# Mutating a minibinder against a Planctomycetaceae ribbon-helix-helix protein

The most distinctive residue at this site is the target's only histidine, whose ring can both pack against hydrophobic side chains and form hydrogen bonds. It sits on a helix near the C-terminus of a ribbon-helix-helix domain-containing protein from Planctomycetaceae.

Target sequence: MPQNTLNQYRDDNTREIDLADGSKRSVRMTPLLWEKLEFLQIVEGVTTAELATYALEEMTLQDVTFDRAFRGVVAHLANRWT

Starting 75-residue minibinder: DDALGNPKTPEEAVAQLKDIRERVRRLRKSGKSKRRKRLGKFFLVGMAEAAVEEFPGASARRILREIRAEAAKEQ

The predicted pose of the binder on its target:
Amino acid sequence: MPQNTLNQYRDDNTREIDLADGSKRSVRMTPLLWEKLEFLQIVEGVTTAELATYALEEMTLQDVTFDRAFRGVVAHLANRWT
Amino acid sequence: DDALGNPKTPEEAVAQLKDIRERVRRLRKSGKSKRRKRLGKFFLVGMAEAAVEEFPGASARRILREIRAEAAKEQ
């Protein structure tokens, strides 16, 4: 699968998500992770606000960026289905 | 400013995976509650999985297997 850079991401893979408090954050994920997020919303009924709440807590506990924490939540939950 | 961000290179991804492995070990041996350890391991494994998905490779996959094994331990 050819990529435009070593990290396999494009700038257009950044989207805004809504947080529980009504604010927004930009998140960059692979197209595959965006598909996994959509899958989780359909089959688990989770919202991005719920996932973001977990990610916000983990930012503090692990001293990582929100973007990194959110990717981790999506990847792990989706990988439990495979 | 000091928060750990997503890796930008395969080498950085491998280094971060080694760091995540150590974070799992420290969390497992900490005095935190079982519930907090389970949640923390969940996030650490997920971050490792995302890194390997972005920068796949034999070293990355091997370290991910070690992270998963470490997270599965109770002590």
């Amino acid at each position: 699968m050819p990529q435009n850079t070593l990290n396999q991401y494009r700038d257009d893979n950044t989207r805004e998500i809504d947080l529980a408090d009504g604010s927004k954050r930009s998140v960059r994920m692979t197209p595959l992770l965006w598909e996994k997020l959509e899958f989780l919303q359909i089959v688990e009924g989770v919202t991005t606000a719920e996932l973001a709440t977990y990610a916000l807590e983990e930012m503090t506990l692990q001293d990582v960026t929100f973007d990194r924490a959110f990717r981790g939540v999506v990847a792990h939950l989706a990988n439990r289905w495979t | 400013d000091d928060a750990l961000g997503n890796p930008k290179t395969p080498e950085e991804a491998v280094a971060q995976l080694k760091d995540i492995r150590e974070r799992v070990r420290r969390l497992r041996k900490s005095g935190k509650s079982k519930r907090r350890k389970r949640l923390g391991k969940f996030f650490l494994v997920g971050m490792a999985e995302a890194a390997v998905e972005e920068f796949p490779g034999a070293s990355a996959r091997r370290i991910l297997r070690e992270i998963r094994a470490e997270a599965a331990k109770e002590q």

All structures and binding outcomes here were predicted by a computer model, and none was measured.

In the starting complex, the binder's helix 2 lay across the site. Its F42 and V45 packed against target H76, E49 hydrogen-bonded to that histidine, and F43 and M47 rested on nearby surface. Binder helix 1 supplied hydrogen bonds through Q16 and R23, while the N-terminal loop ran alongside target D63, V64 and T65. Each variant was made from, and compared with, the best design so far, called the incumbent.

## L44Y

L44Y made the design less likely to bind, by the model. The leucine on binder helix 2 had packed against target Q62, whereas the tyrosine variant could not be placed with confidence. A bulky ring may fit poorly there. The starting design remained the incumbent.

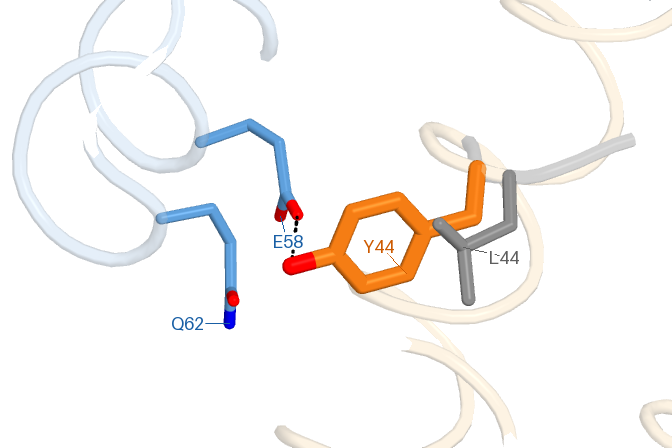
L44Y near target E58 and Q62, with the old side chain in gray, the new one in orange and target residues in blue. Here and below, any dashes link polar atoms that lie close in one sampled model; the text counts only contacts that most of the models share.

## E49H

With E49H, predicted binding became less likely, and the mutation was dropped. On helix 2, the glutamate had hydrogen-bonded to target H76 and N79 and packed against the latter. The variant had no reliable pose. Histidine can also form hydrogen bonds, but its ring probably could not reproduce the reach and geometry of the carboxylate.

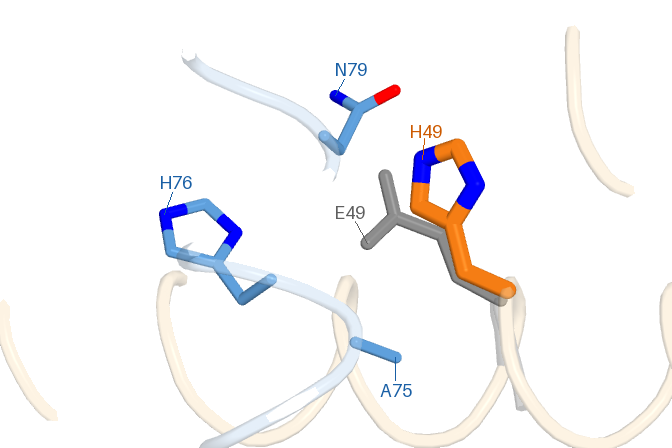
E49H with target A75, H76 and N79.

## E53Q+E54D

The model rated E53Q+E54D less likely to bind, so both helix 2 glutamates stayed. Binder E53 had touched target L32 and formed a salt bridge with target K36, while binder E54 paired with target R71. No dependable complex emerged for the variant. Neutralizing one acid or shortening the other could have disturbed these pairings, but the effects were not separated.

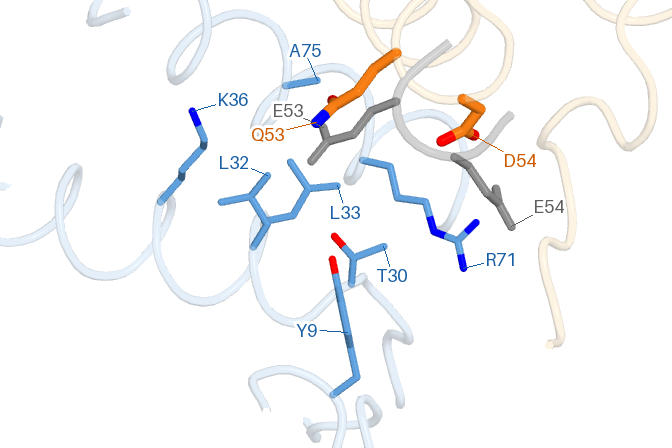
E53Q+E54D among target Y9, T30, L32, L33, K36, R71 and A75.

## D1S+F43L

D1S+F43L was far more likely to bind, by the model, and became the incumbent. Neither residue at the binder's N-terminus made steady contact with the target. On helix 2, F43 had packed against target Y54, E58 and V73; L43 kept E58 and otherwise settled against Q62, A69 and G72.

Elsewhere, binder R36 gained a salt bridge to target E58, and binder L39 gained packing and a backbone hydrogen bond with target Y54. Binder N6 lost its hydrogen bond to target D67. The smaller leucine plausibly let the helix seat better over the target's alanine and glycine, although neither mutation was tested alone.

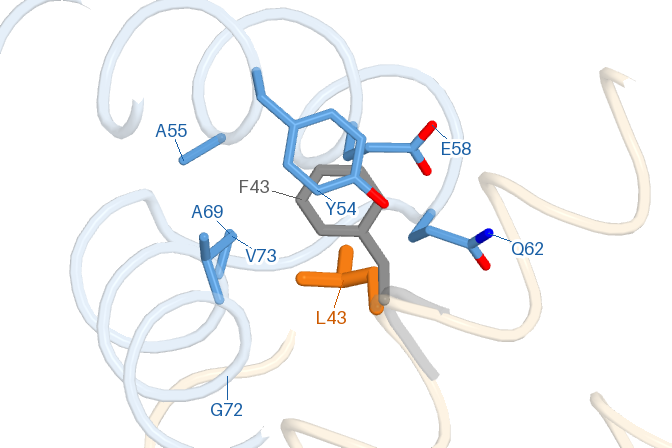
F43L with target Y54, A55, E58, Q62, A69, G72 and V73.

## M47D

M47D sharply lowered the modelled likelihood of binding and was discarded. This helix 2 methionine had lain against target V64 and R68, with a backbone hydrogen bond to R68. An acid beside an arginine can look attractive, but the model found no convincing arrangement. Aspartate probably sacrificed nonpolar packing and put a charge where water had limited access.

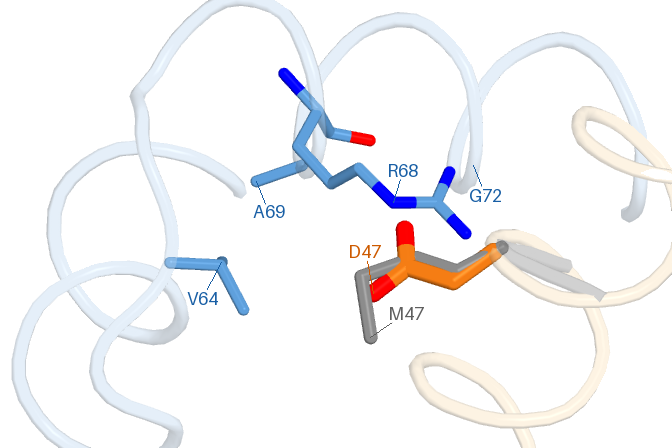
M47D overlaid on the earlier design's pose, with target V64, R68, A69 and G72.

## F42V

By the model, F42V was less likely to bind than the incumbent, which kept its place. The helix 2 phenylalanine had spanned target Y54, H76, L77 and R80, of which valine reached only Y54 and H76. Packing also disappeared between binder L43 and target G72, and between binder E54 and target T30. Valine was hydrophobic but apparently too short to cover the patch.

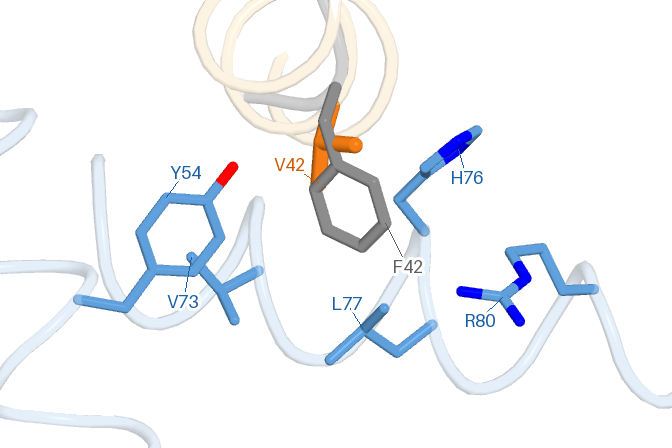
F42V beside target Y54, V73, H76, L77 and R80.

## P7I+R36H

Binding was predicted to be much less likely with P7I+R36H, and neither mutation was kept. Binder P7, in the loop, had only grazed target R68, while R36 on helix 2 formed the salt bridge to target E58. The variant's placement was uncertain. A shorter, mostly neutral histidine would struggle to keep that bridge, though removing the proline may also have loosened the loop.

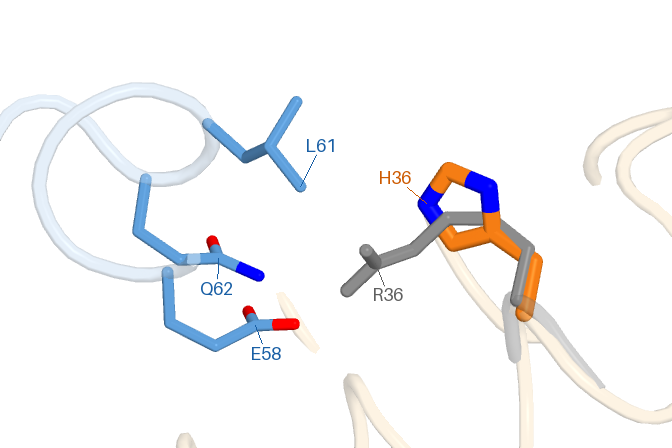
R36H superimposed on the earlier design's pose, with target E58, L61 and Q62.

## G40N

G40N left the design far less likely to bind in the model, so glycine stayed. This helix 2 position had made only glancing contact with target E58 and Q62, and the asparagine variant gave no trustworthy pose. Glycine may have mattered because it left room for the helix to approach the target closely.

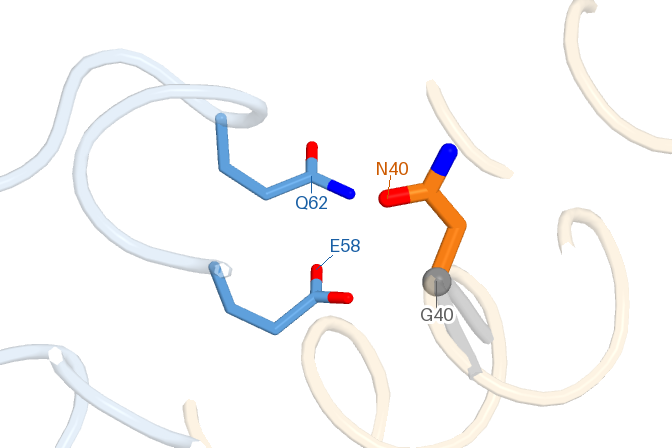
G40N laid onto the earlier design's pose, next to target E58 and Q62.

## F42W+L44F

The model judged F42W+L44F much less likely to bind, and the incumbent stood. On helix 2, W42 retained target H76 but gave up the phenylalanine's contacts with Y54, L77 and R80. F44 touched target Q62, as leucine had.

Binder L4 and L39 lost backbone hydrogen bonds to target D63 and Y54, respectively, and binder V45 came away from target H76. Binder N6 gained a hydrogen bond to target R71, and binder R36 gained packing against target L61. The added bulk seems to have shifted the interface, and either ring could have been responsible.

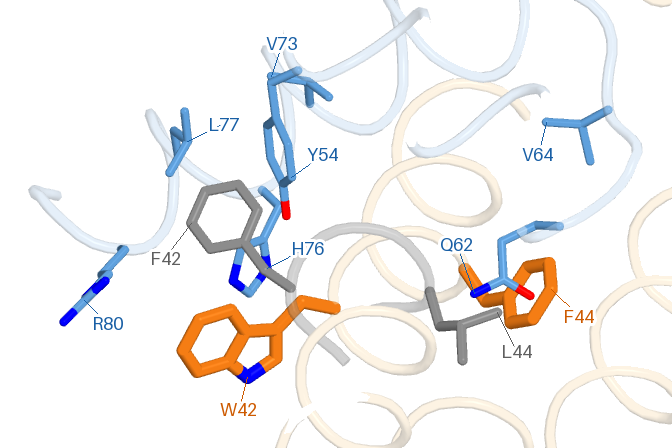
F42W+L44F with target Y54, Q62, V64, V73, H76, L77 and R80.

## L39Y

L39Y was set aside as far less likely to bind, by the model. The helix 2 leucine had both packed against target Y54 and made a backbone hydrogen bond to it. Tyrosine kept only the packing, and binder F42 lost touch with target R80. Accommodating the ring may have nudged the backbone out of position.

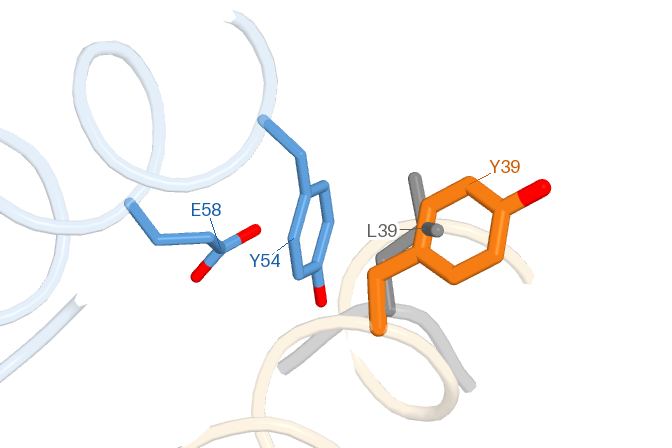
L39Y near target Y54 and E58.

## G5L

For G5L, the predicted chance of binding fell steeply, and the mutation went no further. The binder's loop glycine had just brushed target T65 and R68. With leucine, the model could not settle on a complex. The loop may have needed either the clearance or the unusual backbone angles that glycine allows.

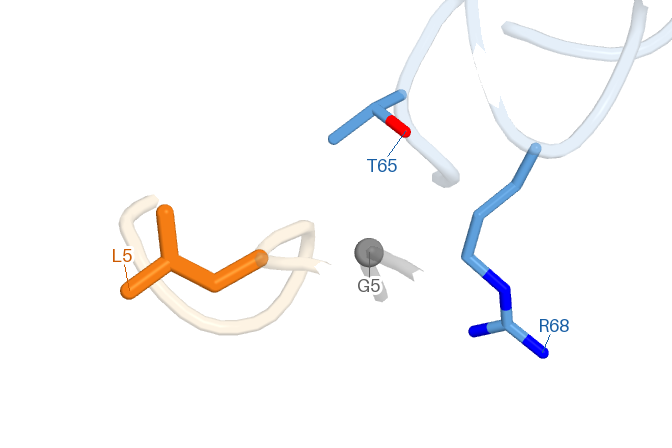
G5L alongside target T65 and R68.

## A3K

A3K came out less likely to bind in the model and was not carried forward. The loop alanine had touched target V64, and lysine reached both D63 and V64. Binder N6 regained its hydrogen bond to target D67, while binder F42 lost target R80. These mixed changes did not clearly explain the result.

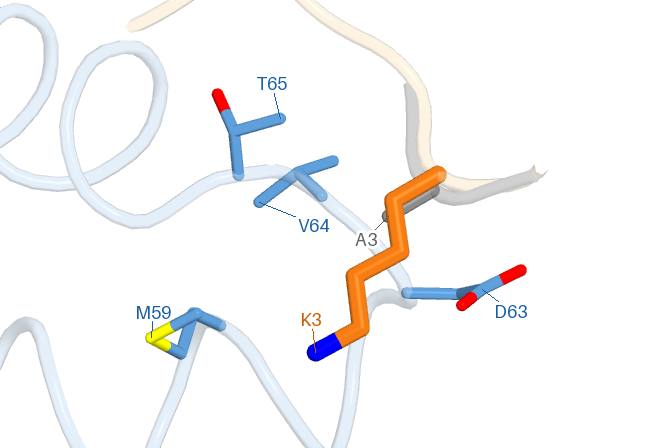
A3K with target M59, D63, V64 and T65.

## N6D

N6D made binding more likely, by the model, and joined D1S+F43L in the incumbent. The loop asparagine had hydrogen-bonded to target R68 and packed against R68 and R71. Aspartate instead formed salt bridges with target R28 and R71, and binder E54 also picked up a bridge to R28.

The new charge lay close to target D67, another acid. Binder A3 also left target V64, and binder L4 lost its backbone hydrogen bonds with target D63 and T65. Pairing with the arginines apparently outweighed those costs.

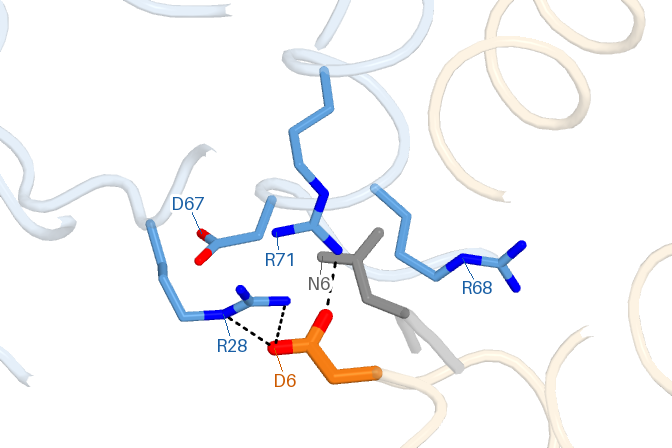
N6D among target R28, D67, R68 and R71.

## F42G+L43F

With F42G+L43F, the model considered binding less likely, leaving the incumbent unchanged. On helix 2, G42 made a backbone hydrogen bond to target H76 in place of the ring's broad packing. F43 kept leucine's contacts with target E58, Q62 and A69 and added G72 and V73.

The binder's loop recovered its A3 packing and L4 backbone bonds. However, helix 2 lost the R36 bridge to target E58, the L39 backbone bond to target Y54 and the V45 contact with target H76. A ring at position 43 seemingly could not stand in for one at 42.

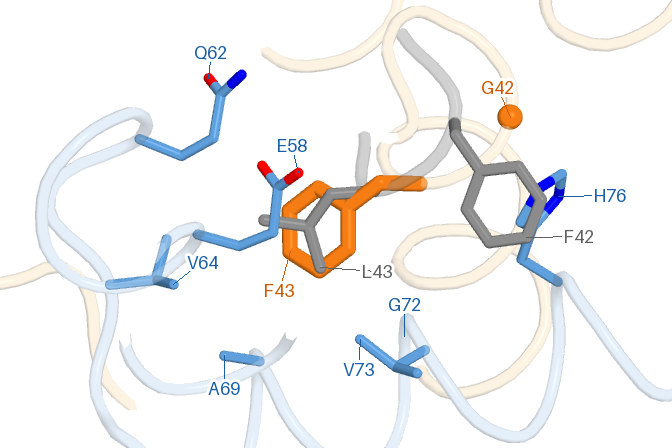
F42G+L43F with target E58, Q62, V64, A69, G72, V73 and H76.

## D2P+L43F

D2P+L43F was much less likely to bind, according to the model, and was rejected. Binder D2, in the loop, had no lasting target contact, while L43 on helix 2 sat against target E58, Q62 and A69. No credible pose was obtained. The result fitted a preference for leucine at 43, but proline could also have distorted the loop.

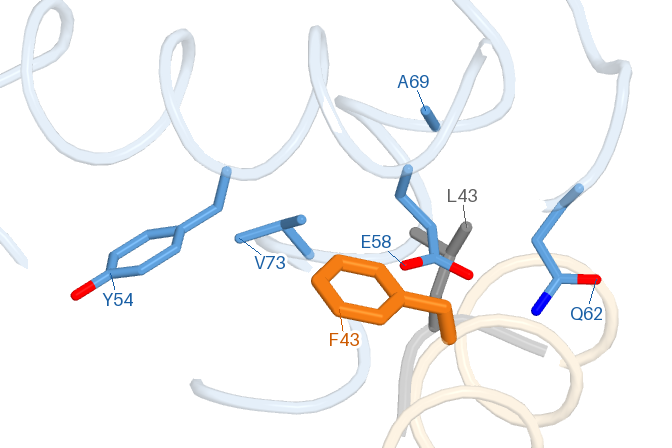
L43F near target Y54, E58, Q62, A69 and V73.

## L39E

The model found L39E more likely to bind, and this variant became the incumbent. The helix 2 glutamate kept the backbone hydrogen bond to target Y54, but lost leucine's packing there and brought a like charge near target E58. Those contacts did not explain the gain. Taken with L39Y, the result suggested that the backbone bond mattered more than side-chain packing against Y54.

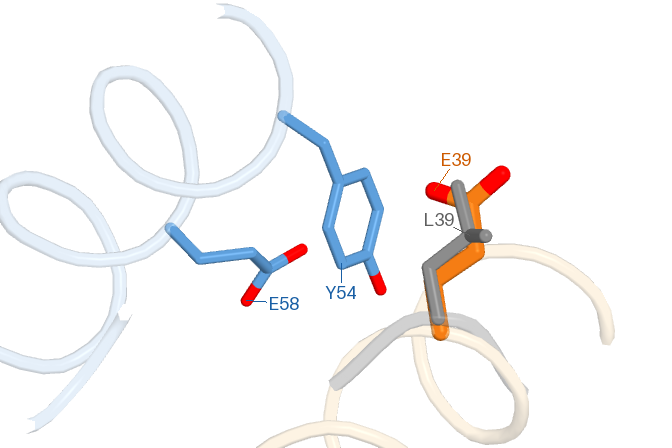
L39E beside target Y54 and E58.

## R23N

R23N made predicted binding far less likely, so arginine was retained. From binder helix 1, R23 had hydrogen-bonded to the backbone of target Q62, whereas asparagine made no steady contact and was probably too short. Binder E53 also moved from target T30 to pack against L33 and form a salt bridge with target K36, hinting at a wider shift.

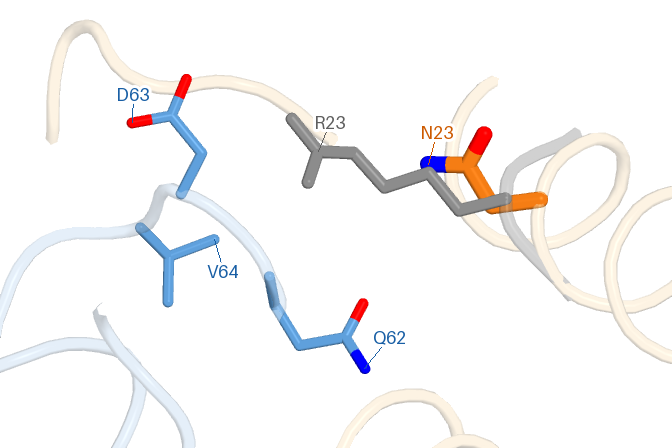
R23N with target Q62, D63 and V64.

## The resulting design: D1S+N6D+L39E+F43L

The best design overall carried D1S+N6D+L39E+F43L. By the model, it was far more likely to bind than the starting design, and its interface was predicted with confidence. In this complex, binder S1 also hydrogen-bonded to target D63.

Final sequence: SDALGDPKTPEEAVAQLKDIRERVRRLRKSGKSKRRKREGKFLLVGMAEAAVEEFPGASARRILREIRAEAAKEQ

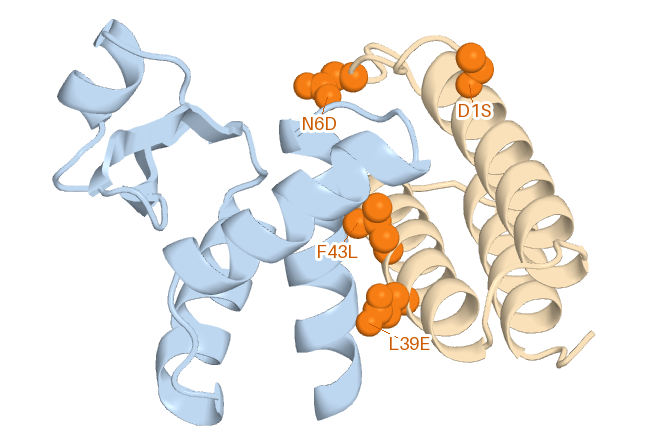
The whole final complex, with the target in pale blue, the binder in pale orange and side chains that differ from the start as orange spheres.

## What this target wants from a binder

The predictions favored a closely fitted hydrophobic face on binder helix 2. That meant phenylalanine at 42 across target Y54, H76 and L77, and methionine at 47 against target V64 and R68. Leucine appeared preferable to phenylalanine at 43, although that exchange always came with another mutation.

Around this core, they favored polar groups with suitable charge and reach. Acids at binder positions 6 and 54 faced the target's R28 and R71 patch, glutamate at 49 met target H76 and N79, and arginine at 23 reached the backbone of target Q62. Binder R36 paired with target E58, though its contribution was not isolated. At binder position 39, glutamate did best, with the backbone bond to target Y54 intact.

The predictions argued against aromatic rings at binder positions 39 and 44, a smaller residue at 42 (and possibly tryptophan), aspartate at 47 and a short side chain at 23. They also favored leaving the binder's glycines at 5 and 40 in place, even though both hardly touched the target.